# Fitting a nanobody to the helix and loops of a Serratia FaeA-like protein

A loop tryptophan, with its broad indole ring, is the most distinctive residue of this site on the FaeA-like family protein from Serratia. Variants of a nanobody (VHH) were compared against this target step by step, each made from the best design so far, called the baseline. All structures and binding changes described here were predicted by computation, and none was observed experimentally.

Target sequence: MSREMSEHEDKTSARQLQHEDFELVAETIIKLCAAKELRRADVPATWASTRDIAEDCDFSIYKTRYLLLKMAKKGWVKVTPQPINNALRWYICPDIKTES

Starting nanobody: EVQLVESGGGVVQPGGSLRLSCAASGFTYIPIFMYWYRQAAGIERELIASITKGGVIAYVDSVKGRFTISRDNSENTMYLQMNSLRAEDTGLYYCAAISFSDSEGVSKYWGQGTLVTVSS

Predicted starting complex, target first:
Amino acid sequence: MSREMSEHEDKTSARQLQHEDFELVAETIIKLCAAKELRRADVPATWASTRDIAEDCDFSIYKTRYLLLKMAKKGWVKVTPQPINNALRWYICPDIKTES
Amino acid sequence: EVQLVESGGGVVQPGGSLRLSCAASGFTYIPIFMYWYRQAAGIERELIASITKGGVIAYVDSVKGRFTISRDNSENTMYLQMNSLRAEDTGLYYCAAISFSDSEGVSKYWGQGTLVTVSS
């Protein structure tokens, strides 16, 4: 009981901080892709690698990979099915049901 | 309850200006992606502009230089400043937002639309 309030706040804070990390990664992918065009599917070889994202977010490559894998599991990002130019490439799929 | 409410539509002469607003409410986290779409009669709804929580902006070519998207994260409101309006800009303008949630993954929400009519 004595740790219950602290535990709830810790879990809420951890969820909030992780959510903010996901948002930063998502924005970074959009930023790196948007320099080309609004469309995202035309040239997969130009999509961001894990290293590109890590450098722009100022995260370690290990933290970035962890976040990207969790986001992919949740359906928030897509990854190329095979490496392109020796790296897996990532892009944002903003909505599984982007139509109404 | 998540809501998106557009406003600012109306009737304007060619060359005129309008400013649309989209007020978002009911989100646990403010939406990371917000969009403006428009739909002319007999045409499928088209994306025209997008903006992220961090201010990364994109436009389709037909509105570049004439329309400006912006958002105020503290008010959870997005805007579309439309200048140099043309007859072909006539249509329903929809706000859309993307939210991430642990239980549903990615969800997209739509407003009801606000009508813009450009005619002499």

Numbering runs sequentially along each chain and follows no antibody scheme. Every mutation was in the binder.

## The binder's CDR loops

In step 1, Val56Ser in CDR2 reduced predicted binding. It exchanged a branched hydrophobic side chain for a small polar one. Neither the start nor the variant could be placed reliably on the target, so contacts could not explain the result. The start remained the baseline.

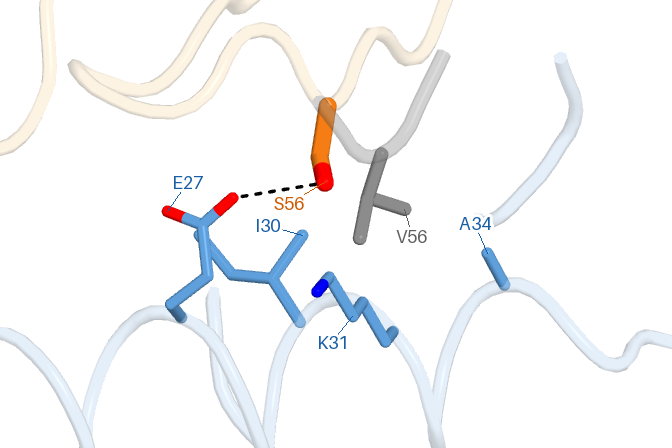
Val56Ser with target Glu27, Ile30, Lys31 and Ala34, showing the old side chain in gray, the new one in orange and the target's residues in blue. The close-ups each come from a single predicted structure, whose polar contacts are dashed; a bond that most other predictions lack is treated as absent in the text.

Step 2, Phe33Arg + Val106Leu, was predicted to bind more weakly than the start. A CDR1 aromatic became positively charged, and a CDR3 hydrophobic residue grew by one carbon. The binding geometry stayed uncertain, and the two effects could not be separated.

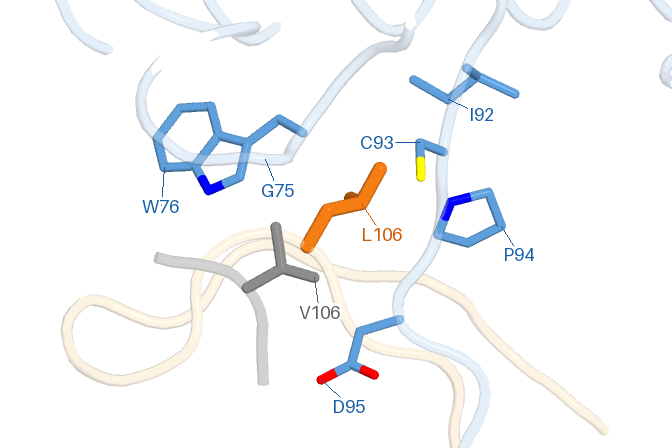
Val106Leu with target Gly75, Trp76 and Ile92 through Asp95.

With Ile32Arg + Gly105Val in step 3, predicted binding was reduced. The pair added a charge to CDR1 and replaced a flexible CDR3 glycine with a more restrictive residue. No dependable complex emerged to show which mattered, and both were dropped.

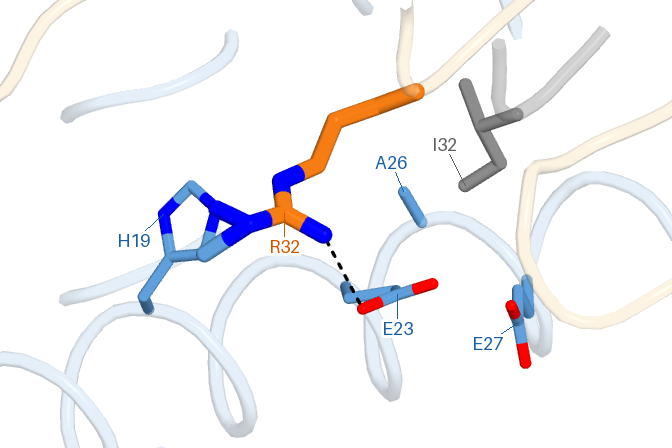
Ile32Arg with target His19, Glu23, Ala26 and Glu27.

Step 4 combined Gly54Ala + Asp102His and weakened predicted binding. CDR2 gained a methyl group, while CDR3 traded a carboxylate for an imidazole ring. The nanobody's placement was still unresolved, leaving no structural explanation, and the start was retained.

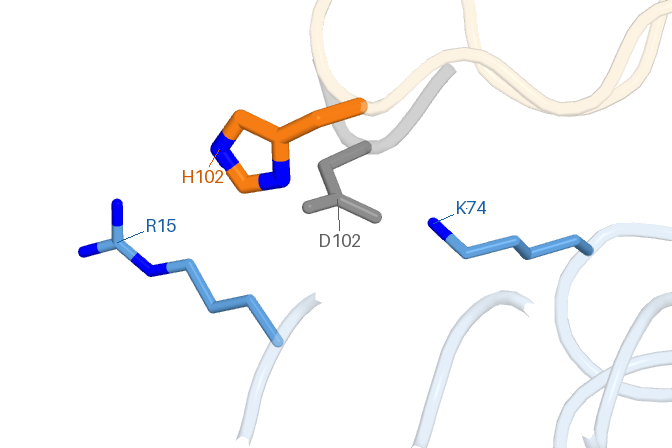
Asp102His with target Arg15 and Lys74.

## Along the target helix

Phe33Leu, in step 5, improved predicted binding and became the baseline. The nanobody now took up a well-defined position, with its Leu33 just grazing Ile30 on the target helix. So light a contact suggested that removing the bulky ring mattered more than anything leucine added, although the earlier design offered no reliable structure for comparison.

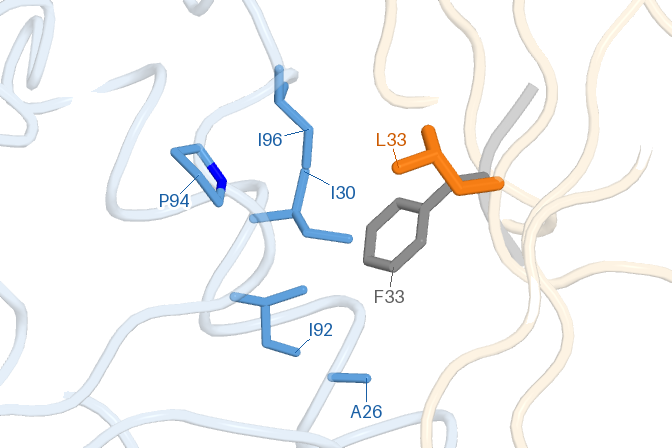
Phe33Leu with target Ala26, Ile30, Ile92, Pro94 and Ile96.

In step 6, Ile30Asn + Asp102Leu was predicted to bind more tightly, and both mutations were carried forward. The binder's own Ile30 had only brushed target Glu23, and Asn30 made no lasting contact. Binder Asp102 had formed a salt bridge with target Lys74, whereas Leu102 lay against target His19, Phe22 and Trp76 as the nanobody shifted. Covering those rings with a hydrophobic side chain plausibly outweighed the lost charge pair, but neither mutation was tested alone.

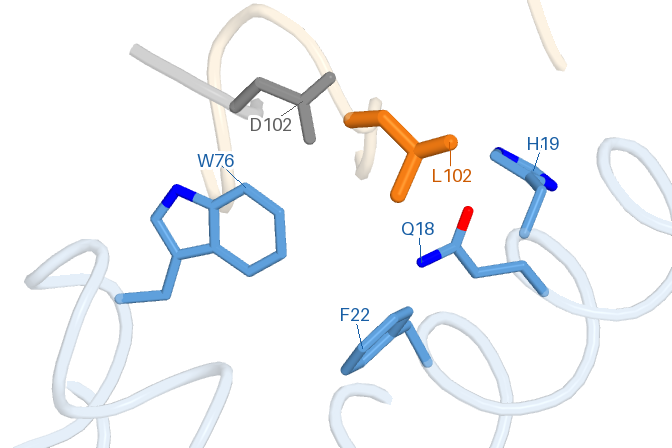
Asp102Leu with target Gln18, His19, Phe22 and Trp76, the old binder superimposed on the new pose.

Step 7, Leu33Ala, improved predicted binding and was kept. Leucine had skimmed target Glu27 and Ile30. With alanine, the nanobody repositioned and the methyl group settled against target Ile30. Binder Ile32 also gained packing against that isoleucine, and binder Thr52 against target Lys31. The smaller residue probably let CDR1 and CDR2 sit closer to the helix, an example of how trimming one side chain can help its neighbors.

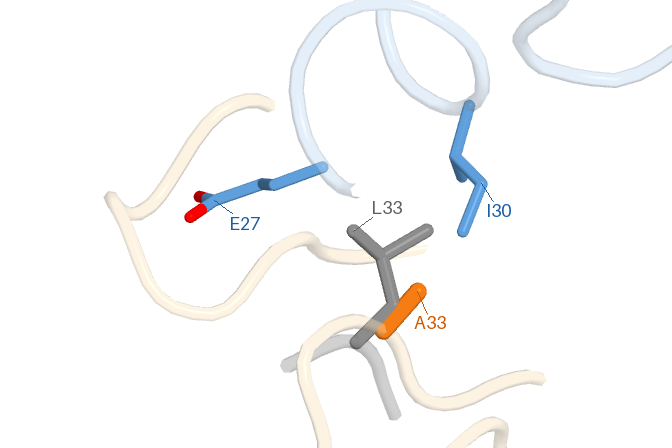
Leu33Ala with target Glu27 and Ile30.

## The aromatic patch and its rim

Phe100Arg + Gly105Asp, in step 8, was predicted to bind far more weakly and was discarded. Binder Phe100 had rested against target His19, Phe22, Glu23 and Trp76, with binder Gly105 at the fringe of that tryptophan. The variant had no reliable placement. Burying charges against a largely aromatic surface was a likely cost, though losing glycine's backbone freedom could also have contributed.

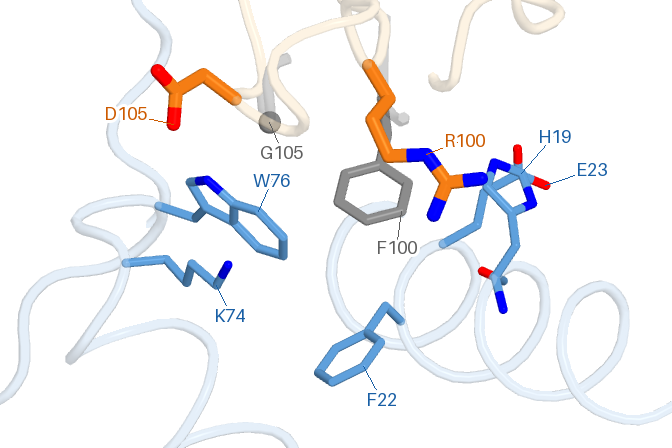
Phe100Arg + Gly105Asp overlaid on the earlier design's pose, with target His19, Phe22, Glu23, Lys74 and Trp76.

In step 9, Leu102Met left predicted binding essentially unchanged. In the baseline, leucine contacted target His19 and Phe22, and methionine reached Gln18 and Trp76 as well. Elsewhere, binder Ile98 gained contact with target Pro94, while binder Ala33 and Val106 lost their packing against target Ile30 and Trp76, respectively. The gains and losses may have cancelled out. Leu102 stayed.

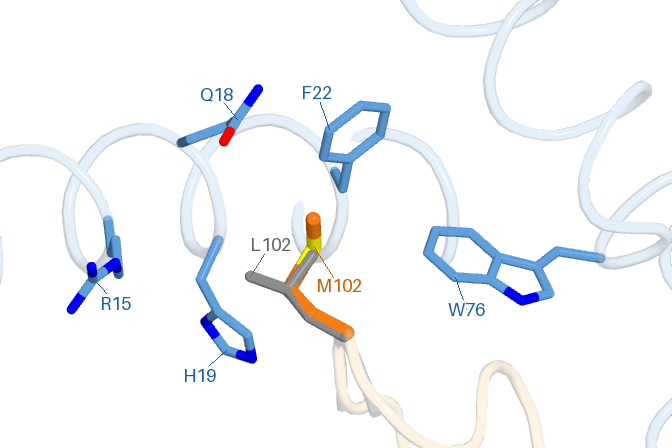
Leu102Met with target Arg15, Gln18, His19, Phe22 and Trp76.

Step 10, Phe100Leu, was predicted to bind about as tightly as the baseline. Leucine preserved the packing against target Phe22, Glu23 and Trp76, and a backbone hydrogen bond to target His19 replaced the packing there. A sizeable hydrophobic group therefore seemed sufficient, even without a ring. The baseline kept Phe100.

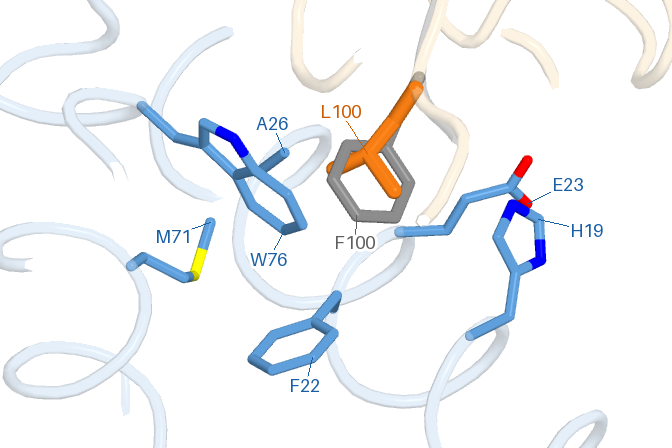
Phe100Leu with target His19, Phe22, Glu23, Ala26, Met71 and Trp76.

After Asn30Asp in step 11, predicted binding was about the same. Both side chains made only glancing contact with target Glu23. An acid near a glutamate might be repelled, but this position was apparently too peripheral for that to register. Asn30 was retained.

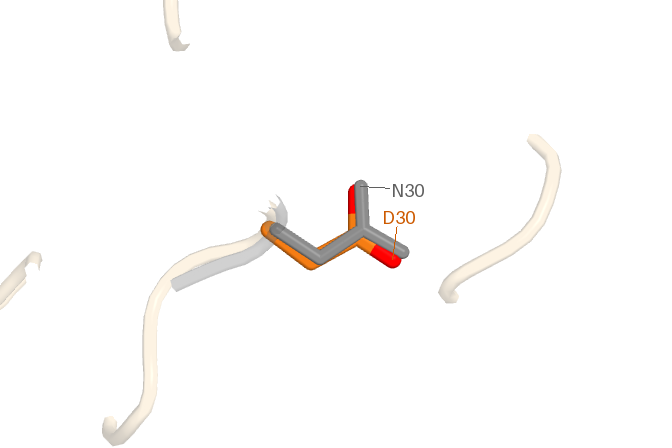
Asn30Asp, with no target residue near enough to be drawn.

## The target's C-terminal loop and the helix face

Step 12, Ala33Gly + Val56Ser + Lys108Leu, improved predicted binding and became the baseline. Gly33 touched target Ile30 more lightly than alanine had, and binder Ile98 lost its packing there. Ser56 lay against target Lys31, as valine had. Leu108 kept lysine's backbone-to-backbone hydrogen bonds with target Asp95 and Lys97 and its contact with Ile96, and added packing against Pro94.

A better hydrophobic match to that proline and isoleucine was a reasonable explanation, but no single mutation could be credited. Val56Ser alone had reduced predicted binding in step 1, so it either behaved differently in this background or was offset by its partners.

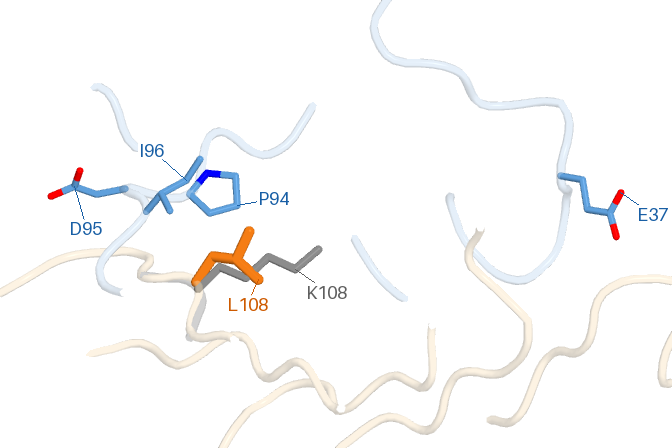
Lys108Leu with target Glu37, Pro94, Asp95 and Ile96.

In step 13, Ile32Lys + Phe100Asp + Leu108Arg greatly reduced predicted binding. In the baseline, binder Ile32 covered target Glu23, Ala26, Glu27 and Ile30, binder Phe100 occupied the aromatic patch, and binder Leu108 lay along the C-terminal loop. With all three charged, no trustworthy complex formed. The cost of stripping water from charged groups probably played a part, though each mutation's share was unknown. None was kept.

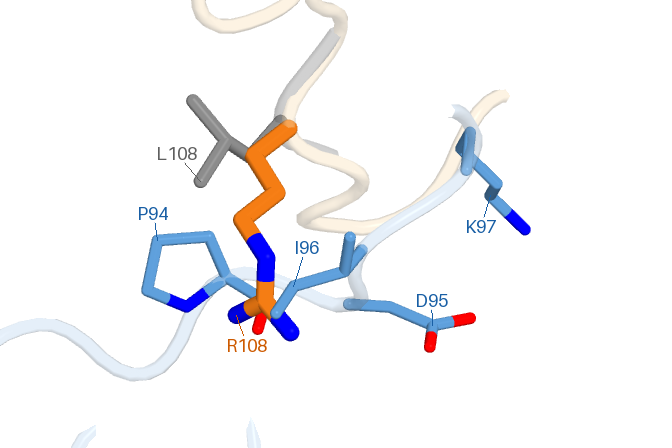
Leu108Arg overlaid on the earlier design's pose, with target Pro94 through Lys97.

Gly33Ala + Leu108Val + Tyr109Ile, in step 14, was predicted to bind much more weakly and was set aside. Alanine, like glycine, only grazed target Ile30. Val108 still met target Ile96 but lost Pro94 and the backbone bonds to Asp95 and Lys97. Ile109 had no stable contact, whereas tyrosine had leaned on target Lys97.

Nearby, binder Val106 lost its packing against target Trp76 and its backbone bond with Asp95, and binder Ser107 came away from target Lys97. Binder Ile98 regained target Ile30. Adjacent beta-branched residues may have disturbed the alignment of CDR3 with the target loop.

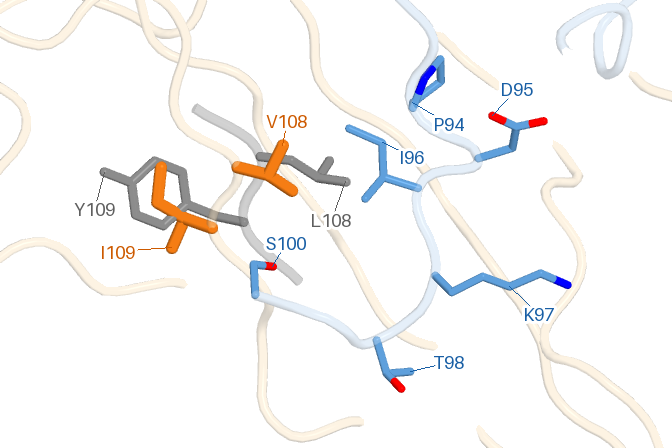
Leu108Val + Tyr109Ile with target Pro94 through Thr98 and Ser100.

Step 15 tested Tyr109Glu alone, and predicted binding was reduced. Glutamate might have been expected to pair with target Lys97, yet it found no steady partner and the tyrosine's packing was gone. The nanobody moved, bringing its Tyr37 against target Ile96. Meanwhile, binder Val106 lost target Pro94 and the backbone bond with Asp95, and binder Ser107 lost target Lys97. The lysine seemed more useful here as a surface for a ring than as a charge partner. Tyr109 stayed.

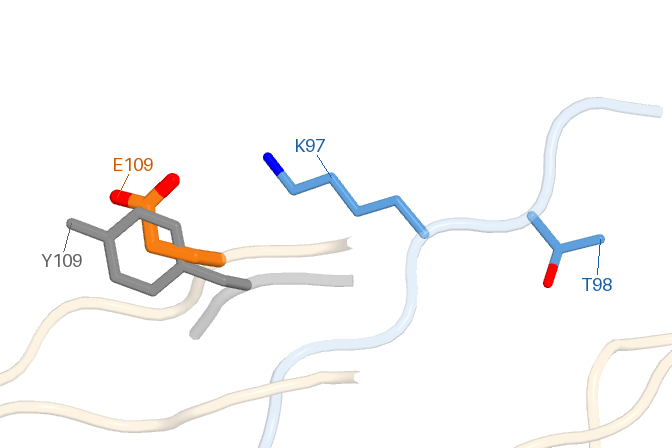
Tyr109Glu with target Lys97 and Thr98.

With Ile32Asn + Ala58Leu + Leu108Phe in step 16, predicted binding fell sharply, and the baseline stood. Asn32 only brushed target Glu23, Glu27 and Ile30, where isoleucine had packed. Leu58 extended alanine's contact with target Ala34 to Ala35. Phe108 kept target Pro94 but lost Ile96 and the backbone bonds.

Binder Thr52 also lost its packing against target Glu27, binder Phe100 exchanged target His19 for Ala26, and binder Ile98 picked up target Ile30. A looser fit on both helix and loop probably outweighed the new contacts, although the mutations could not be judged individually.

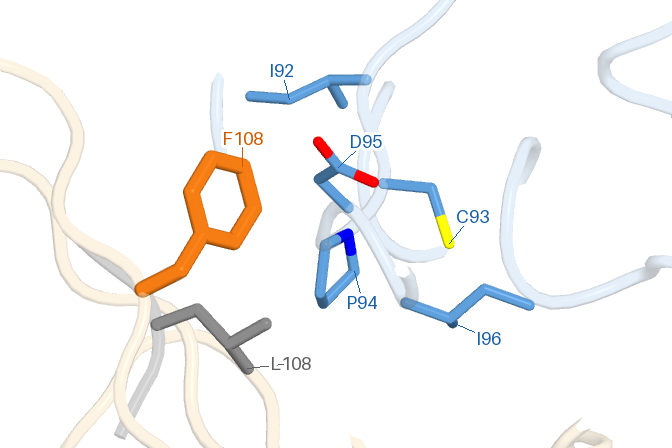
Leu108Phe with target Ile92 through Ile96.

In step 17, Ser107Asn made no appreciable difference to predicted binding. Both small polar side chains rested against target Lys97, and the amide appeared to offer nothing beyond what the hydroxyl did. Ser107 remained.

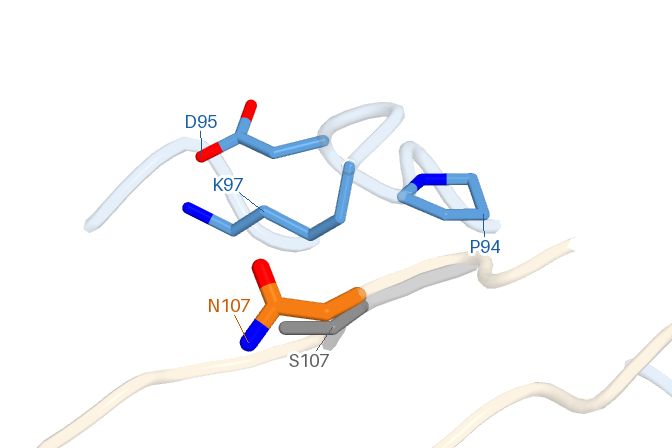
Ser107Asn with target Pro94, Asp95 and Lys97.

Ala58Asn, in step 18, left predicted binding roughly unchanged and was not adopted. Asparagine met target Ala34 just as alanine had, suggesting that this edge of the interface had room for a somewhat larger, polar group.

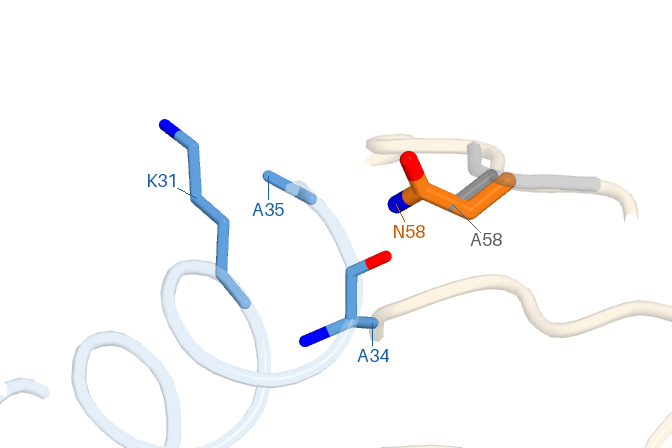
Ala58Asn with target Lys31, Ala34 and Ala35.

## The whole interface

The best design overall was the baseline set in step 12, which was predicted to bind far more tightly than the start. It differed from the start by Ile30Asn + Phe33Gly + Val56Ser + Asp102Leu + Lys108Leu.

Final nanobody: EVQLVESGGGVVQPGGSLRLSCAASGFTYNPIGMYWYRQAAGIERELIASITKGGSIAYVDSVKGRFTISRDNSENTMYLQMNSLRAEDTGLYYCAAISFSLSEGVSLYWGQGTLVTVSS

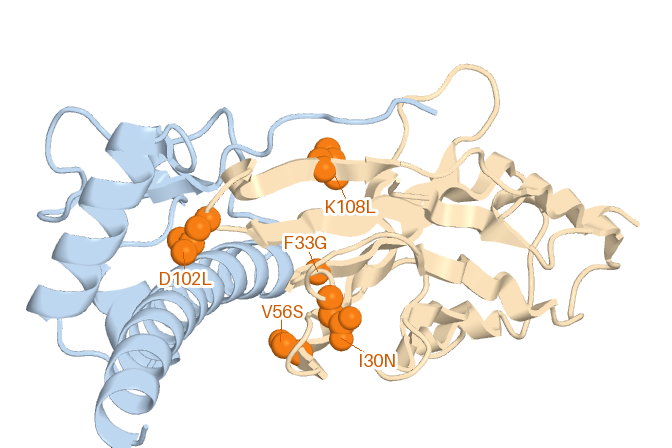
The whole final complex, with the target in pale blue, the binder in pale orange and the side chains that differ from the start as orange spheres.

The interface was modelled with confidence and spanned three areas. On the target helix, the predictions favored a hydrophobic Ile32 in the binder beside a small residue at position 33. Leucine outranked phenylalanine there and alanine outranked leucine, while glycine was only assessed alongside other mutations. CDR2 supplied the polar partners: binder Thr52 and the Gly54 backbone hydrogen-bonded to target Glu27, and binder Lys53 formed a salt bridge with target Glu23.

At the aromatic patch of target His19, Phe22 and Trp76, the predictions favored substantial hydrophobic side chains: phenylalanine or leucine at binder position 100, and leucine or methionine at 102. Binder Tyr29 and Val106 added packing around them.

Along the target's C-terminal loop, they favored backbone pairing through binder Val106 and Leu108, with Tyr109 against target Lys97 and framework Trp110 against target Thr98. Leucine at 108 combined that pairing with packing against target Pro94 and Ile96, whereas the variants carrying valine or phenylalanine lost the pairing.

Binder positions 30, 58 and 107 tolerated the modest polar substitutions tried. The predictions argued against bulk at 33, replacing Tyr109 with an acid, and combinations that put charges at 32, 100 and 108 or pulled CDR3 out of its backbone pairing with the target.